User: The target is bacterial thioredoxin: MSDKAVELNDDNFEESIKSGKVVLVDFWAEWCGPCKMLTPIIDELAKDFEGKAIISKVNVDNSPNIAQKYSIRSIPSILFFKDGNVEEQMVGVVPKEEITKTINDLM

The starting antibody Fv, numbered sequentially along each chain, is: VH: QVQLQQPGAELVQPGTSVRLSCKASGYTLTYDFIHWVKQRPGQGLEWIGEINTGNGNTNYNEKFKTKATLTVDKSSSTAYMQLSSLTSEDSAVYYCTRHELYRNYLKYWGQGTLVTVSA VL: DIQMTQSPASLSASVGETVTITCRASGNIYGELAWYQQKQGKSPQLLVYNADELADGVPSRFSGSESGTQYSLKINSLQPEDFGSYYCQHLGGKTLTFGSGTKLELK

The two are predicted to dock like this:
């Protein structure tokens, strides 16, 4: 369906993390150089997991309340949700293999 | 200009408590973190803990979890650290430092408070 | 929790020499490392962030690098004002860790 990560904000965040699928959320901002290095990895994952997991992103400048709710301290940060609960967190430009392994382990 | 003002020194008695202040200016004390760092004479930097100044949530280094209590007063733009049950091992310089939201480094530091615990 | 092993603990050098200080992370930190300089009696000052980005106002004789889990701070052509202590720092998901420090002394 999508070959890019789904953008989440205040309107759709809660619905998505409670979808029953594993949800990856990449917290990022336009000014964040390392976040831009992670973007192609996240977009590849969106293709790989189409229909299997929700691969998404949150812009911390546009949705500061979401970032604050989950105590995001630095970006890029990746949270993994299952049934509305945070199951794992990764910080930094994490390799695709490690992210893939974590999604598969949580499914 | 972002500044963190700390008193220069505190002379305290063993077994008492002290509350150290860190007054922020030049930015709004919301949506980021204040960290506290200990340095004994001639020693390295030890992270004590952090407080999210937007919601008051804290994370502590386990070593300091019963020693330090972090609070913030947004109306006065001041972060506080209380050190309890003071011993000579608590004699050190204590820094506060601003963790700009979403950064992974600490650009702004207070000048530190020298705490001396003496009989 | 990530531990930072900093070496050497102390280093003697002359003005004009080039020195290298290292920190090894106990696990992958993906370039999420900063370097600080602390002069006697002063608070730490940020030198490098994201492993290799110089902070504003830091002379170009300072440089940072990354190789796997090893991080290096290089100081080319030491100046008298460069003597002091140096610390690496990593910000993890819930913790902040400093290296043990390197005291750089005039030979």

Expert: Every structure and effect on binding discussed here is computed, not measured.

User: What happens with leucine in place of VH Tyr102, in CDR-H3?

Expert: The mutant ranks lower, so the starting design remains the incumbent. The tyrosine lies against the target's Trp31, Val60, Ala67, Ile72 and Ile75, and its backbone hydrogen-bonds to those of Arg73 and Ile75. With leucine, no reliable binding arrangement emerges. This largely hydrophobic patch may need a broad ring to fill it.

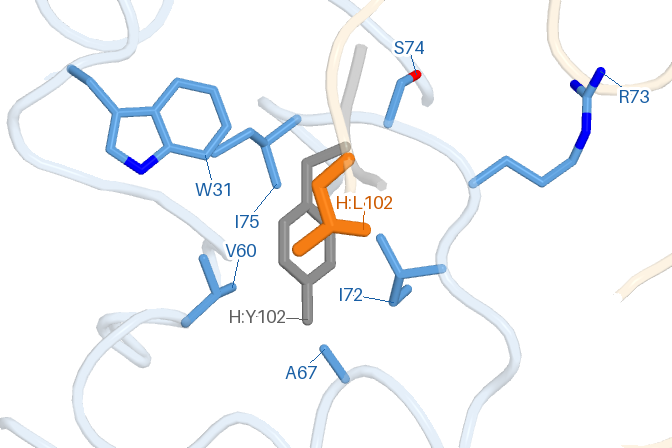
Leucine (orange) in place of VH Tyr102 (gray), with target residues including Trp31, Ile72 and Ile75 in blue. These views use one predicted model apiece and draw its polar contacts as dashes; the text counts only contacts that most of the models share.

User: And glutamate in place of VL Leu91, in CDR-L3?

Expert: This is a predicted gain, and it becomes the incumbent. Leucine only rests against the target's Arg73. Glutamate keeps that contact and adds a salt bridge to it, plus a hydrogen bond to neighbouring Ser74. VH Glu50 already pairs with Arg73, and another acid plausibly suits its positive charge, though contacts also shift elsewhere.

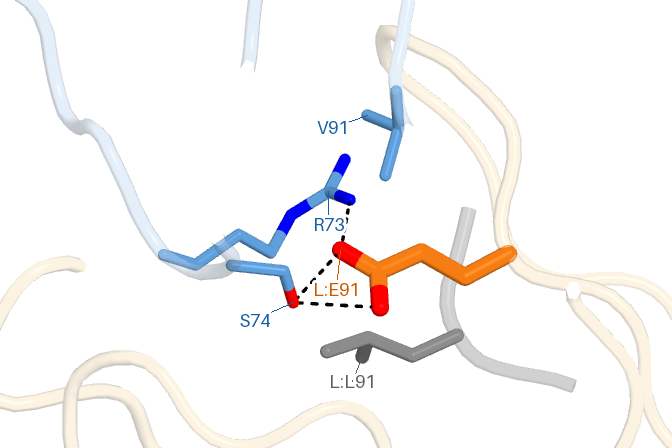
Glutamate in place of VL Leu91, beside target Arg73 and Ser74.

User: What about tyrosine in place of VH Leu101, in CDR-H3?

Expert: It ranks lower, and leucine stays. Leucine only grazes the target's Ile72 and Arg73. Tyrosine reaches a hydrogen bond with target Asp61, but VH His99 loses its own to Ser74. The larger ring may unsettle the loop.

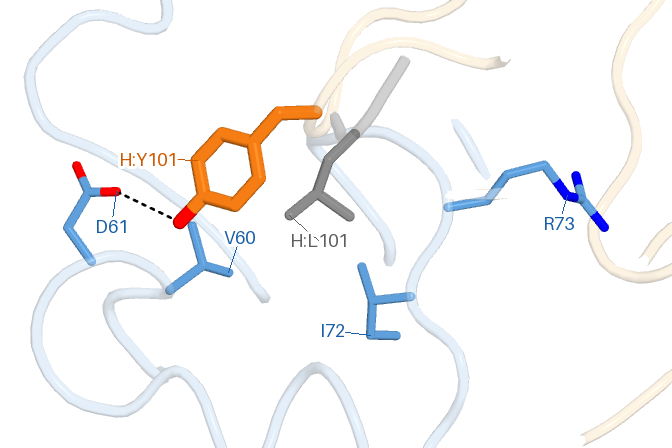
Tyrosine in place of VH Leu101, with target Asp61, Ile72 and Arg73.

User: Suppose methionine goes in place of VL Glu32, in CDR-L1, and serine in place of VL Gly93, in CDR-L3?

Expert: The pair ranks higher, and both are carried forward. Glutamate touches the target's Val91, while methionine covers Gly92 too, a nonpolar surface that probably suits an uncharged side chain. Serine keeps glycine's backbone hydrogen bond to target Arg73 and trades the one to Gln89 for packing. VH Asn104 also gains hydrogen bonds to the target. Neither mutation can be credited alone.

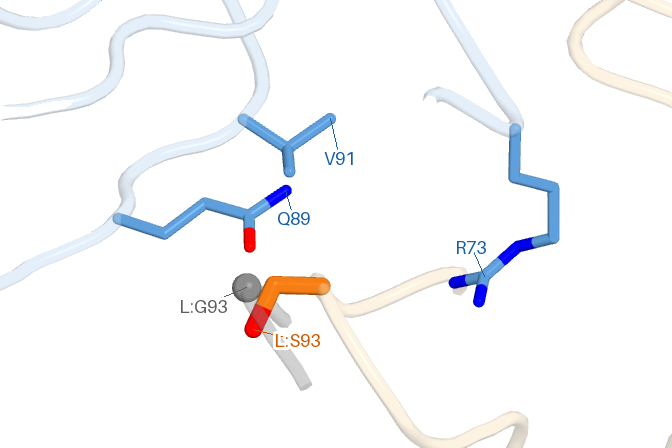
Serine in place of VL Gly93, with target Arg73, Gln89 and Val91.

User: How does glycine fare in place of VH Asn104, in CDR-H3?

Expert: The ranking is essentially unchanged, and the incumbent stands. Asparagine hydrogen-bonds to the target's Ser74 and the backbone of Ile75, whereas glycine hardly reaches the surface. Those bonds seem to add little, perhaps because water can satisfy the same groups.

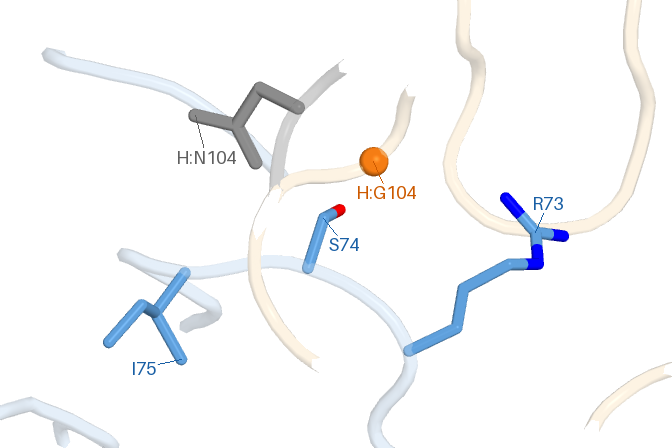
Glycine in place of VH Asn104, near target Ser74 and Ile75.

User: What about glutamate in place of VH His99, in CDR-H3, with aspartate in place of VL Lys94, in CDR-L3?

Expert: They rank about level with the incumbent and are not kept. Histidine lies against the target's Arg73 and hydrogen-bonds to Ser74; glutamate swaps this for a salt bridge to Arg73. Lysine only brushes that arginine, and aspartate makes no lasting contact. With acids already around it, Arg73 may have little use for more negative charge.

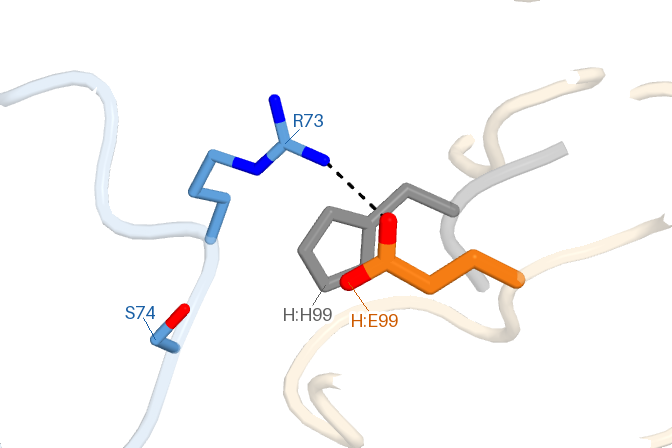
Glutamate in place of VH His99, beside target Arg73 and Ser74.

User: And leucine in place of VL Tyr30, in CDR-L1?

Expert: That gives a predicted loss, so tyrosine stays. It lies along the target from Gly92 to Pro95, pairs backbones with Val93 and hydrogen-bonds to Glu98 in a helix. Leucine still touches Val93, Val94 and Pro95 but makes neither bond. Hydrophobic contact alone appears insufficient here.

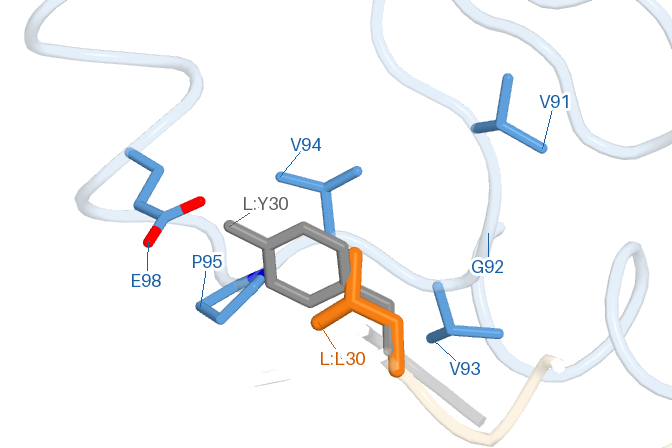
Leucine in place of VL Tyr30, with target Val93, Val94, Pro95 and Glu98.

User: What if glycine goes in place of VH Leu101 and leucine returns in place of VL Glu91?

Expert: There is no clear change, and the incumbent holds. At VH 101, a faint contact with the target's Ile72 and Arg73 gives way to a faint one with Trp31. At VL 91, leucine rests on Arg73 without the salt bridge or the hydrogen bond to Ser74. Glycine may offset that loss, or the glutamate may matter less in this background; the pair cannot tell us which.

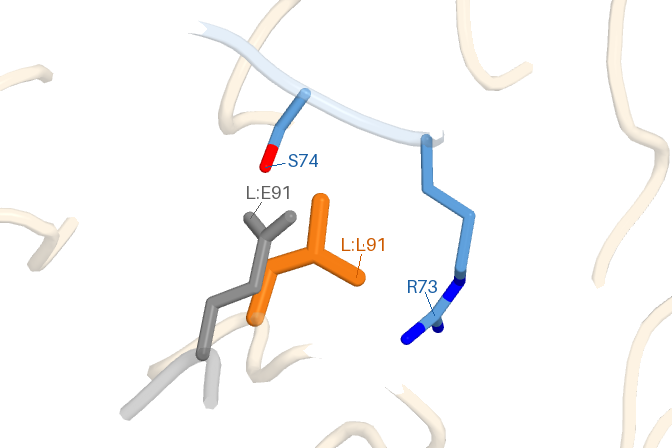
Leucine in place of VL Glu91, beside target Arg73 and Ser74.

User: How about histidine in place of VH Tyr102, with aspartate in place of VL Tyr30?

Expert: The predicted loss is large, and both tyrosines stay. One covers the target's patch around Trp31 and the other the stretch around Val93; without them, the complex cannot be modelled with confidence. Histidine may be too small and polar for its patch, and aspartate could repel target Glu98, but their separate costs are unknown.

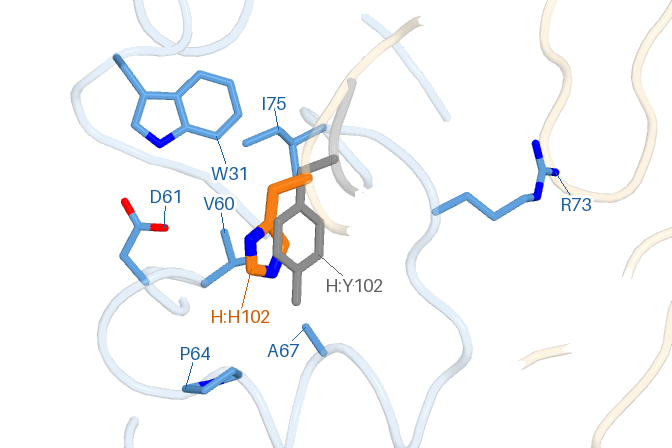
Histidine in place of VH Tyr102, with target Trp31, Val60 and Ile75.

User: What does phenylalanine do in place of VH His99?

Expert: It ranks higher and becomes the incumbent. Phenylalanine keeps histidine's packing on the target's Arg73 and gives up the hydrogen bond to Ser74. VH Leu101 now settles against Arg73 too, and VH Tyr31 hydrogen-bonds to the backbone of target Ile72. An aromatic face can pair well with arginine's flat, charged end, which may explain the predicted gain.

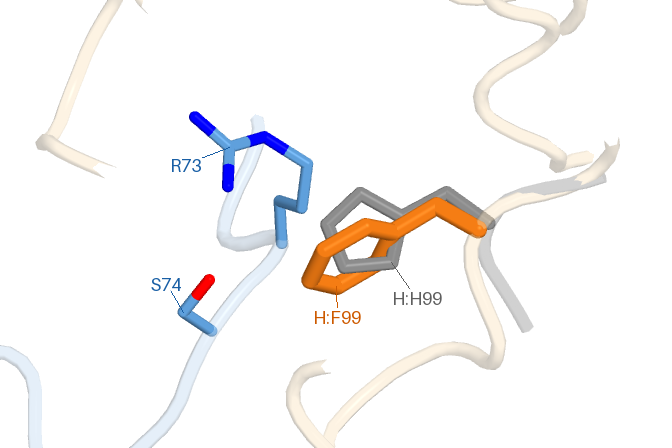
Phenylalanine in place of VH His99, beside target Arg73 and Ser74.

User: And glutamine in place of VL Thr95, in CDR-L3?

Expert: This mutant ranks lower and is dropped. Threonine just skims the target's Arg73, and glutamine has no stable contact. Some CDR-H3 contacts come and go, but they do not clearly explain the result.

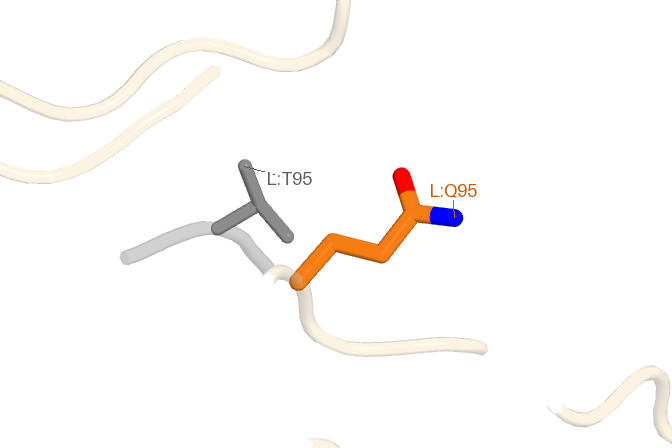
Glutamine in place of VL Thr95, with no target residue near enough to be drawn.

User: What about isoleucine in place of VL Tyr30, with aspartate in place of VL Thr95?

Expert: Together they bring a predicted loss, leaving the incumbent in place. Isoleucine touches the target's Val93 and Pro95 but lacks tyrosine's hydrogen bonds to Val93 and Glu98. Aspartate, like threonine, scarcely meets Arg73. The pattern resembles leucine at VL 30, though either mutation could contribute.

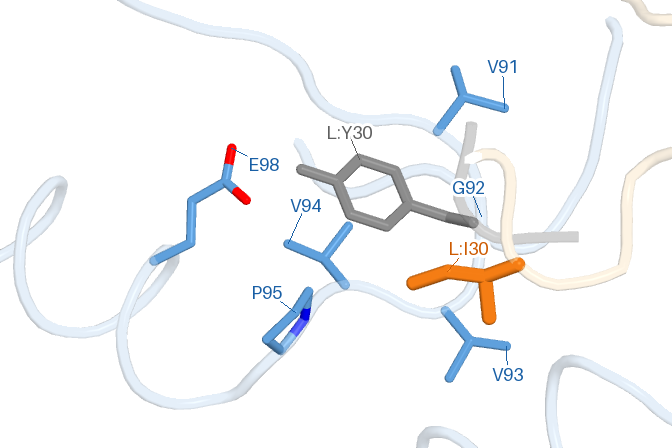
Isoleucine in place of VL Tyr30, with target Val93, Pro95 and Glu98.

User: How does tyrosine do in place of VH Asn104?

Expert: It ranks lower, so asparagine remains. Asparagine sits against the target's Ser74 and hydrogen-bonds to the backbone of Ile75, while tyrosine makes only glancing contact with Ser74. Since glycine is tolerated in an earlier incumbent, bulk is a likelier problem than the missing bond.

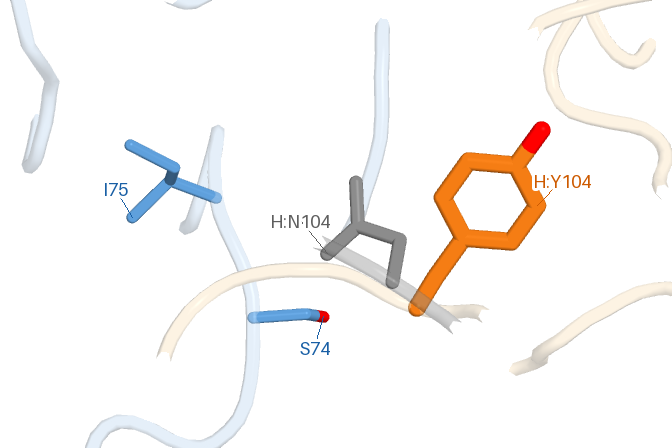
Tyrosine in place of VH Asn104, near target Ser74 and Ile75.

User: And asparagine in place of VH Phe33, in CDR-H1?

Expert: The mutant ranks far lower and is set aside. Both side chains touch the target's Arg73, although VH Leu101 loses its contact with that arginine and VH Tyr31 its bond to Ile72. A small amide probably cannot replace an aromatic face against Arg73.

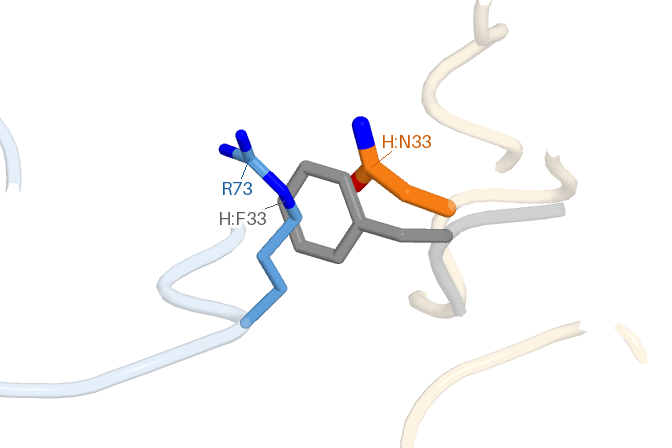
Asparagine in place of VH Phe33 beside target Arg73, with the old binder overlaid on the new pose.

User: What happens with phenylalanine in place of VH Tyr102 and glycine in place of VH Asn104?

Expert: The result is a large predicted loss, and neither is kept. Phenylalanine covers much the same target patch as tyrosine and retains the backbone bond to Arg73, while glycine gives up asparagine's hold on Ser74 and Ile75. These contacts hardly account for so large a drop. Glycine alone makes little difference earlier, which casts suspicion on the missing hydroxyl, but the background has changed and the mutations may interact.

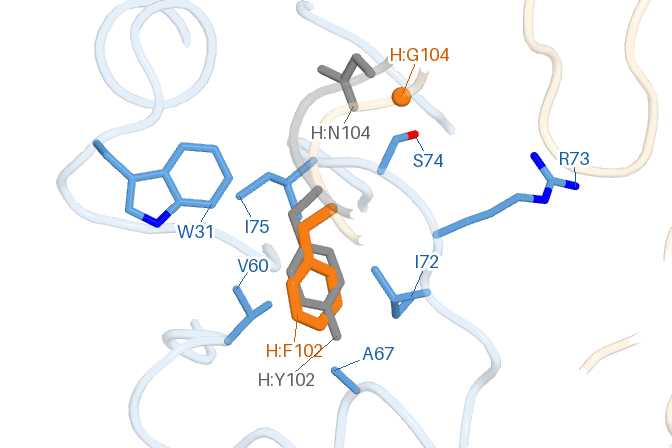
Phenylalanine in place of VH Tyr102 and glycine in place of VH Asn104, with target Trp31, Arg73, Ser74 and Ile75.

User: And histidine in place of VL Tyr30, with glycine back in place of VL Ser93?

Expert: This pair ranks higher and takes over as the incumbent. Histidine keeps tyrosine's hydrogen bonds to the target's Val93 and Glu98 and adds one to the backbone of Val91, though it no longer packs against Pro95. Glycine loses serine's backbone bond to Arg73 and its packing on Gln89, while VL Thr95 gains a backbone bond to Arg73. A polar ring seems to suit VL 30, but the credit cannot be divided.

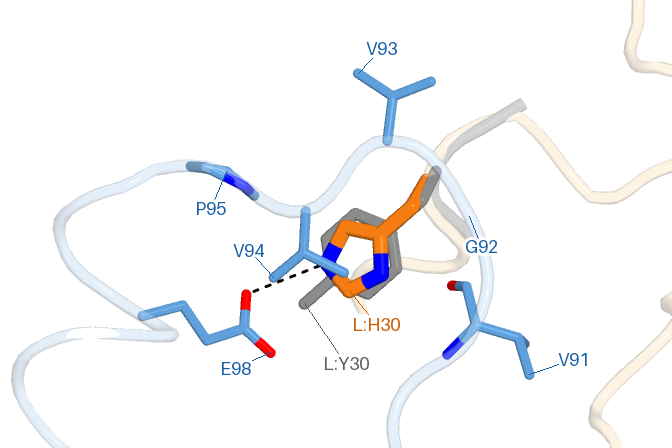
Histidine in place of VL Tyr30, with target Val91, Val93 and Glu98.

User: Which design is best overall?

Expert: It is this latest incumbent: VH: QVQLQQPGAELVQPGTSVRLSCKASGYTLTYDFIHWVKQRPGQGLEWIGEINTGNGNTNYNEKFKTKATLTVDKSSSTAYMQLSSLTSEDSAVYYCTRFELYRNYLKYWGQGTLVTVSA VL: DIQMTQSPASLSASVGETVTITCRASGNIHGMLAWYQQKQGKSPQLLVYNADELADGVPSRFSGSESGTQYSLKINSLQPEDFGSYYCQHEGGKTLTFGSGTKLELK

It carries VH Phe99 with VL His30, Met32 and Glu91. It ranks far higher than the starting design, and its interface is predicted with confidence.

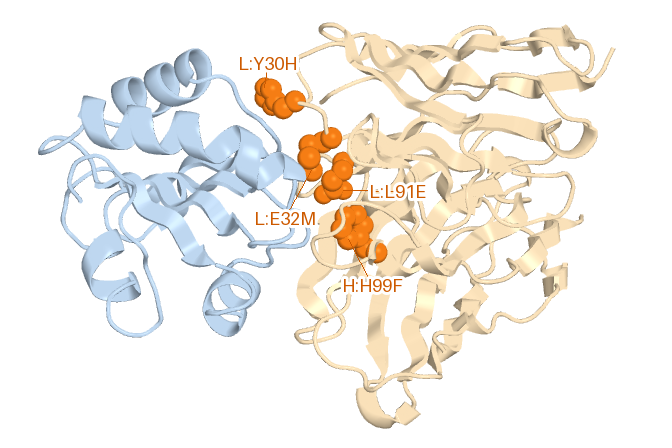
The whole final complex, with the target pale blue, the binder pale orange and the side chains that differ from the start as orange spheres.

User: What does this target want from a binder?

Expert: The predictions favor surrounding the target's Arg73 with aromatic rings at VH 33 and VH 99 and acids at VH 50 and VL 91. VH Glu50 is never varied, and the benefit of VL Glu91 may depend on its surroundings. They favor tyrosine at VH 102 for the hydrophobic patch of target Trp31, Val60, Ile72 and Ile75. Along the target's Val91 to Glu98, they favor a hydrogen-bonding ring, histidine or tyrosine, at VL 30, and possibly methionine at VL 32.

They weigh against replacing VH Tyr102 or VH Phe33, purely aliphatic side chains at VL 30, bulky rings at VH 101 or VH 104, and glutamine at VL 95. Still more acid around the target's Arg73 brings no predicted gain.